# Shaping a minibinder against a bacterial adenylyltransferase

Our target is a probable nicotinate-nucleotide adenylyltransferase from bacteria. The site is mostly loops, mixing aromatic and charged side chains with exposed backbone.

Here is the target: MRKIGLLGGTFDPVHNGHIEIAYSFINSGFIDELWILLTPFPPHKLGEKHVPYEKRLSMLKAAFSDTDFKILSIEKELPKPSYTYRTIQILKENNPDTFFYFCLGEDSLAQFHTWKHFEEILDEAELLVAKRPQSDHKNVDNEILSKTTFVEHTPIEVSSSAIRDRISEIKFLKSNIPEQVYSIIEKENLYR

And here is our starting binder, 64 residues forming three helices: MLTSDEQYARLVELFREAKERHGGDKAAIVAAFLAASAELRDDYAERNGIDPNLLRMFFIHYLY

Folding the sequences together gives this model.
Amino acid sequence: MRKIGLLGGTFDPVHNGHIEIAYSFINSGFIDELWILLTPFPPHKLGEKHVPYEKRLSMLKAAFSDTDFKILSIEKELPKPSYTYRTIQILKENNPDTFFYFCLGEDSLAQFHTWKHFEEILDEAELLVAKRPQSDHKNVDNEILSKTTFVEHTPIEVSSSAIRDRISEIKFLKSNIPEQVYSIIEKENLYR
Amino acid sequence: MLTSDEQYARLVELFREAKERHGGDKAAIVAAFLAASAELRDDYAERNGIDPNLLRMFFIHYLY
């Protein structure tokens, strides 16, 4: 049975924090493949500096161009409203003999009991959770922990919002995003 | 009754308030935001046909 990790996000833009956690998951030995789910959720009508799905997809492909990671746009094509467990069900229907891990960070695990349909998610997949080496998870329900496998990971302290807020700081950008992503942002004048 | 734009703006405000209250403690920020925004997030997600789990991930990862 093939084991696949699902790593979802908006990637607006993709940054070194995303790259590092993705490698922690694939190098963990728990999964054979990492599939990246690009969220189709567009920023609502705000004056914030956002880029459309197609540009986020281009940056994501560039960031992972040296990998065999699969980048899925399936959520863009799903009936609305879509739910995480339904997305996983569809992936399983289309990929028989596959076991899915839903990849999360520690903060998401701590709040997983508040997710809509979290029990249905656990019926379709198990959790693969990136954690700091010294952390514990005593406050997580045993029902959730029994379906959780941990991967050690040291987070990189960067966020997409910080990148967007500091888009004019060339040194900051080059330190926190892949070169190919930086090139796309500059060439297409994104986030400005 | 709030419009969808006003609901979104309120959600952003709630996240900003959580960051201000808890400083650099990301776990505390996330917990405070999720608690304060639960009903509004669910209503906004339903009105706009958005997966509520994706909406929460959006706010946590997009605005932090």

Every structure and outcome I describe is a computer prediction, not a measurement. Each design is built on the best so far, the reference, and compared with it.

## A31N + N53F + Y62L

I'd call this a predicted loser for binding. In binder helix 3, Asn53 lies against target Trp115 and Lys116, and Tyr62's backbone hydrogen-bonds to target Arg164. The variant cannot be placed reliably, so we can't apportion blame.

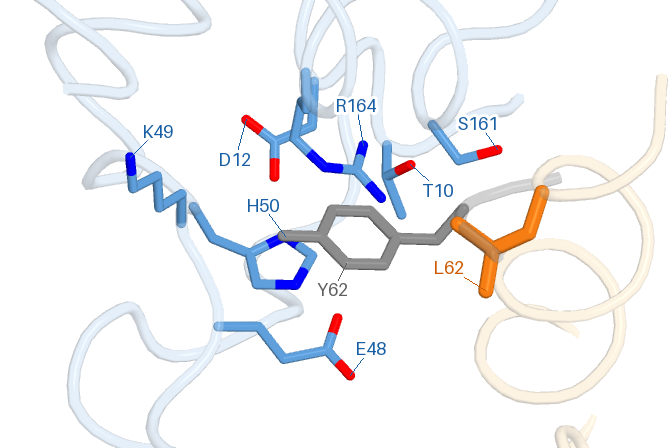
Y62L near target Thr10, Asp12 and Arg164, with the old side chain gray, the new orange and target residues blue. Throughout, dashed lines are the polar contacts of just the one model drawn; only those that persist from model to model count as bonds in the text.

## D5S

With D5S, the binder is predicted to hold the target far more firmly. This helix 1 residue merely goes from brushing target Lys45 to brushing His44. But the binder shifts, bringing its Tyr8 and Tyr44 onto target Pro42, so the benefit may be indirect. We keep it.

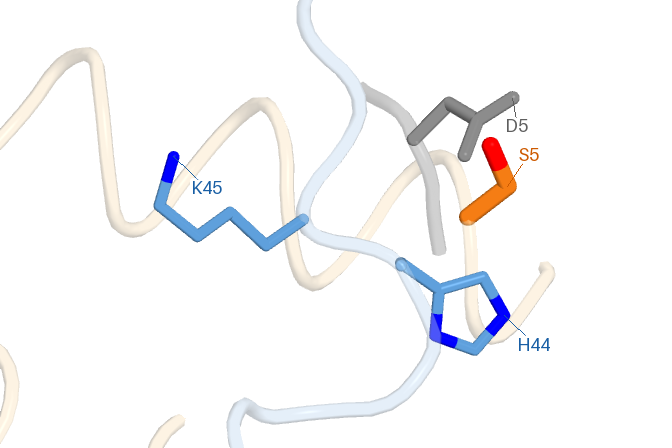
D5S beside target His44 and Lys45.

## R56K + F58R

This pair versus the reference: far weaker predicted binding, with no dependable pose. In helix 3, Arg56 hydrogen-bonds to target Thr114, while Phe58 nestles among target Thr10, Phe41, Pro42 and Lys45. I suspect that largely nonpolar patch resists a positive charge, though either mutation could be responsible.

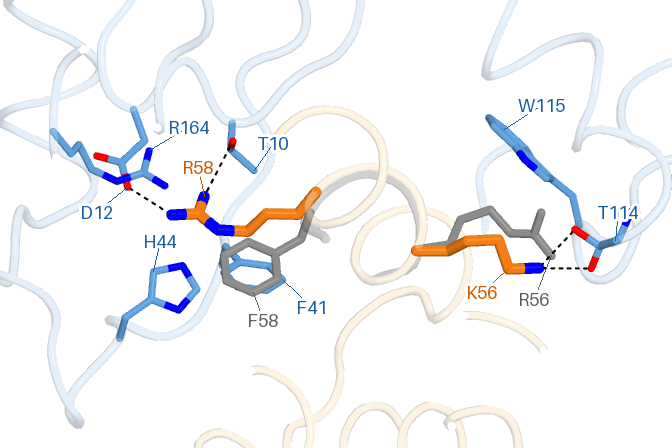
R56K + F58R with target Thr10, Phe41, Thr114 and Trp115.

## H61D + L63Y

Once these mutations are made, we expect a tighter grip. In helix 3, His61 rests on target Gly9, whereas Asp61 hydrogen-bonds to target His18 and the backbone of Thr10 and Phe11. Carboxylates suit backbone NH groups, and position 63 only grazes the target before and after, so Asp61 is my likelier explanation. Both carry forward.

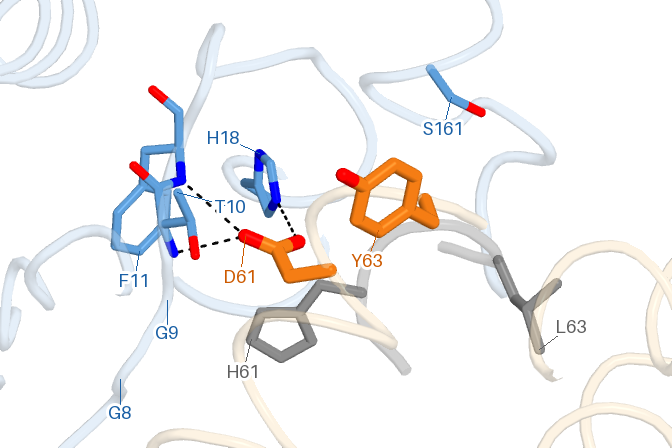
H61D + L63Y with target Thr10, Phe11, His18 and Ser161.

## A27S + R56I + F58M

On this prediction, the trio would make binding stronger. Position 27, in helix 2, still skims target Asp107. Ile56 gives up arginine's hydrogen bonds to target Thr114, and Met58 keeps most of phenylalanine's contacts. Meanwhile, binder Met57 reaches target Phe102 and binder Asp61 gains a hydrogen bond, so perhaps helix 3 seats better. All three join the reference.

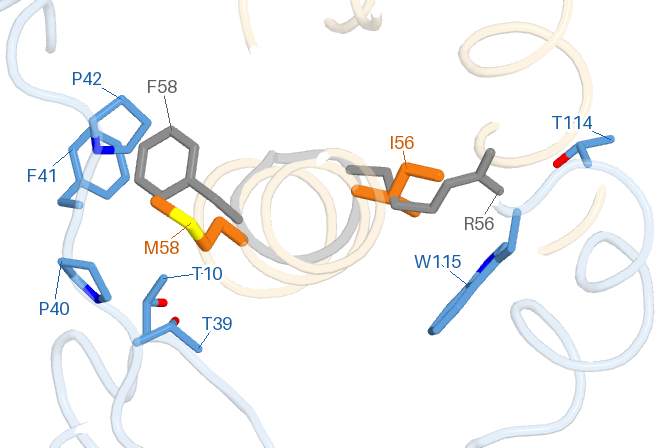
R56I + F58M with target Phe41, Pro42, Thr114 and Trp115.

## V12A

The computed outcome of V12A: the complex is about as stable as before. Shortening this helix 1 side chain removes its contact with target Leu46, which seems dispensable. The reference keeps valine.

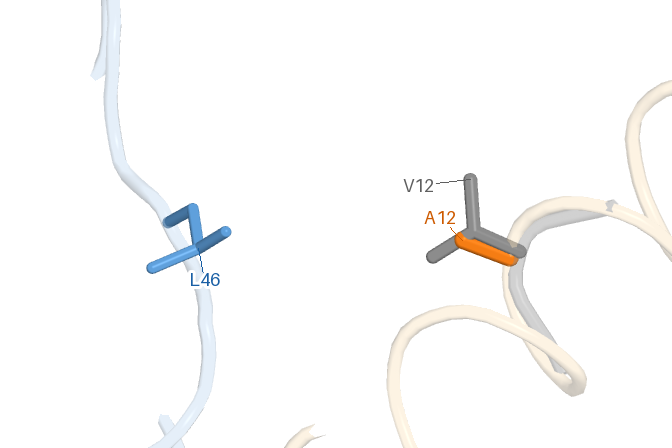
V12A beside target Leu46.

## P52L + M58H

I'd call this a heavy loser for predicted binding. Pro52 begins helix 3 against target Tyr83 and Lys116; leucine retains only Lys116. His58 adds a hydrogen bond to target Thr10 but leaves Pro42, and the binder moves, breaking its Asp42 salt bridge to target Lys116. Apparently the new bond cannot compensate.

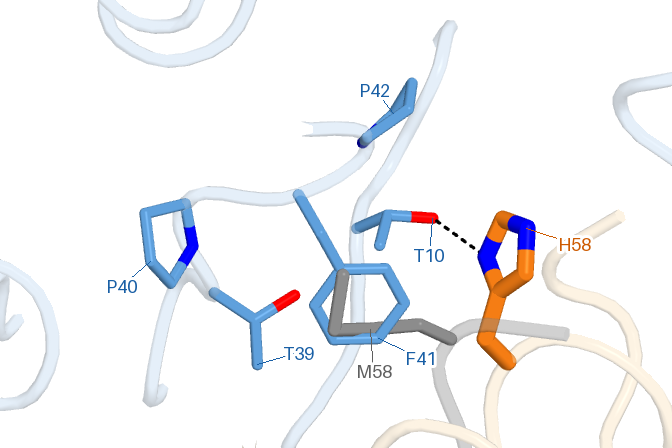
M58H among target Thr10, Phe41 and Pro42.

## Y62F

With Y62F, the modelled binder holds on far less firmly. Tyr62 sits among target Asp12, Phe41, Lys45 and Arg164. Phenylalanine instead meets target Leu7 and Ile21 in a shifted pose. Only a hydroxyl is missing, so I infer that it helps keep the ring in those charged surroundings.

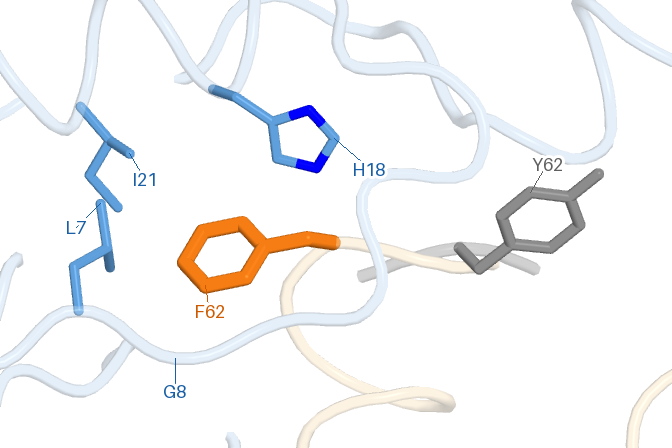
Y62F near target Leu7 and Ile21, with the old binder laid onto the new pose.

## Y8F + M58Y + Y62Q

These three versus the reference: a far weaker computed hold. Binder Tyr8 spans target Phe41, Pro42, His44 and Lys45; Phe8 keeps just His44. Tyr58 loses target Pro42, and Gln62 trades ring packing for extra hydrogen bonds. Together, they may loosen the binder from the target's Phe41 loop.

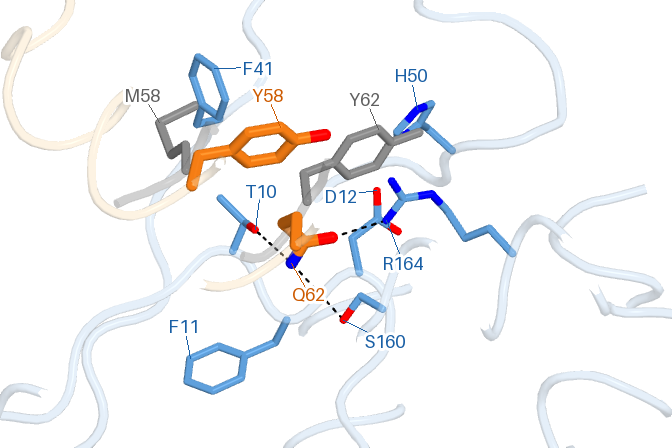
M58Y + Y62Q with target Thr10, Phe41 and Arg164.

## S4N + V30K + Y62N

Once these are in, the expected grip is far looser. Lys30, in helix 2, adds a salt bridge to target Asp107, but Asn4 leaves target His44, and Asn62 makes only glancing contacts as the pose changes. Given Y62F, losing the tyrosine could be explanation enough.

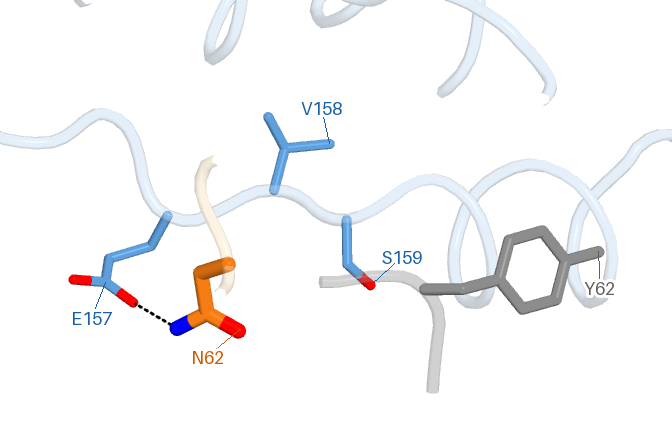
Y62N near target Glu157, Val158 and Ser159, with the old binder laid onto the new pose.

## M57G + D61Y

On this prediction, binding would be far weaker. No trustworthy pose emerges, so I can only reason from the reference. Glycine removes the side chain lying against target Phe102 and Trp115 and may soften helix 3, while bulky tyrosine is unlikely to reproduce Asp61's hydrogen bonds.

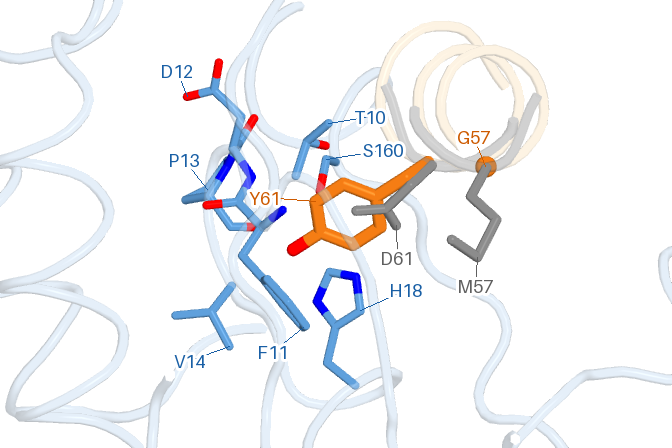
M57G + D61Y laid onto the earlier pose, near target Thr10, Phe11 and His18.

## Y8R

The predicted outcome of Y8R: it destabilizes the complex. Arginine touches target Pro43 and hydrogen-bonds to His44's backbone, but surrenders tyrosine's broad contact with that loop. A flat ring probably covers this surface better.

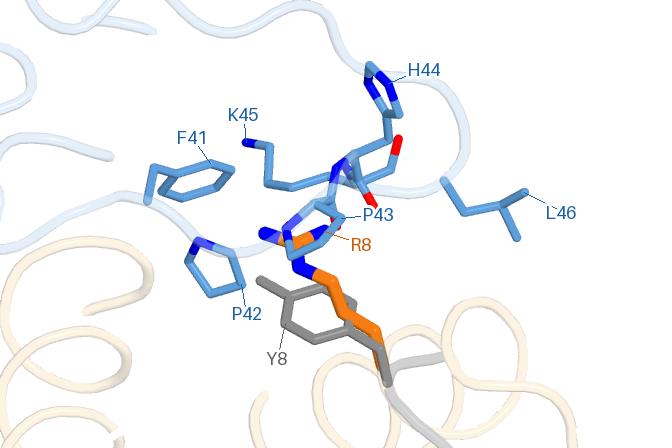
Y8R along the target loop from Phe41 to Leu46.

## S4Y + K26R + D51Y

I'd call this a predicted loser by a wide margin. Asp51, in the binder loop before helix 3, hydrogen-bonds to target Thr84's side chain and backbone. Tyrosine may not fit there, but the variant's placement is uncertain, and the other mutations could disturb contacts with target His44 and Asp107.

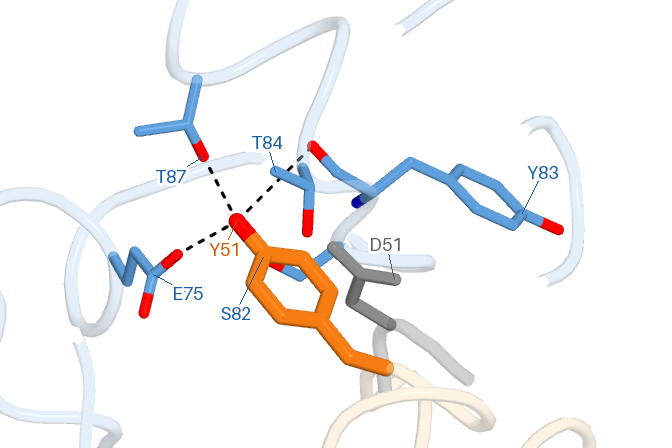
D51Y near target Ser82, Tyr83 and Thr84.

## M58F

With M58F, the binder is predicted to hold about as firmly. Both hydrophobic side chains cover target Thr10, Phe41 and Pro42, which suggests the earlier trio's gain owes more to A27S or R56I. The reference keeps methionine.

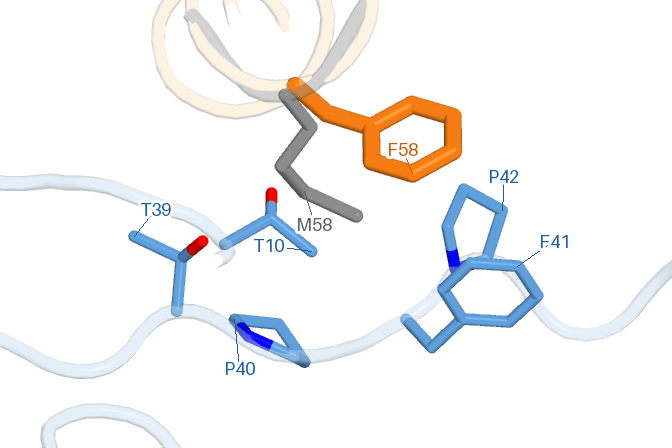
M58F among target Thr10, Phe41 and Pro42.

## A9L + D42A + D51T

This design versus the reference: weaker, as computed. Position 9 makes no lasting target contact either way. Ala42 forfeits helix 2's salt bridge to target Lys116, and Thr51 bonds to target Ser82's backbone instead of Thr84. Either lost carboxylate could matter.

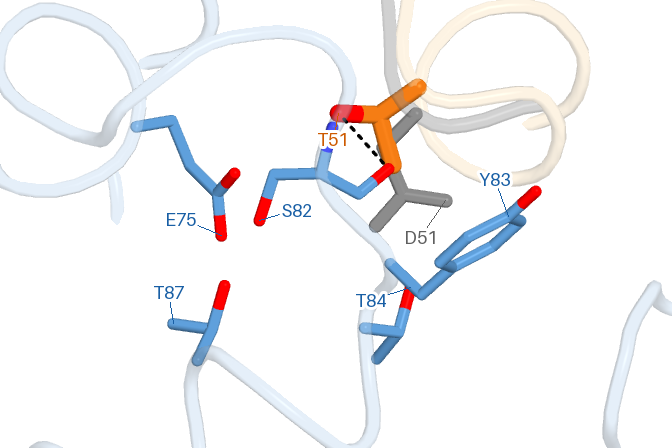
D51T near target Ser82, Tyr83 and Thr84.

## What this target wants

Our best design carries D5S + A27S + R56I + F58M + H61D + L63Y, and its predicted binding is far stronger than the start's.

Here is its sequence: MLTSSEQYARLVELFREAKERHGGDKSAIVAAFLAASAELRDDYAERNGIDPNLLIMMFIDYYY

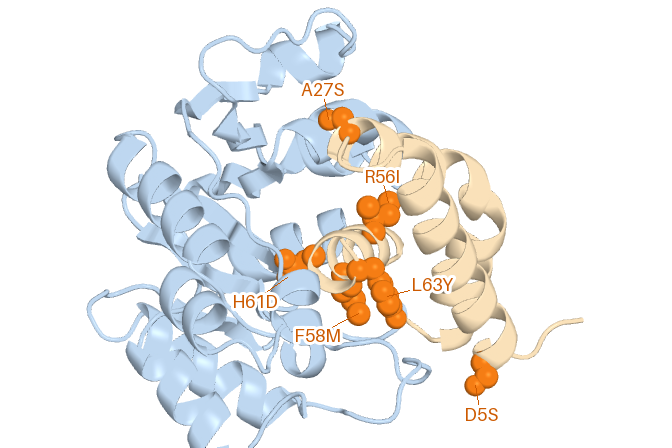
The final complex, target pale blue and binder pale orange, with side chains that differ from the start as orange spheres.

So what should you take away? On binder helix 3, the predictions favor methionine or phenylalanine at 58, aspartate at 61 facing target backbone, and tyrosine, hydroxyl included, at 62. On helix 1, they favor serine over aspartate at 5, and tyrosine at 8 against the target's Phe41 loop, while position 12 tolerates alanine.

Less certainly, because these positions change only in groups, they favor keeping binder Asp42, Asp51, Pro52, Asn53 and Met57, and avoiding arginine, histidine or tyrosine at 58. And be wary of trading away packing at 8, 58 or 62 for a new hydrogen bond: here, such designs are predicted to bind more weakly.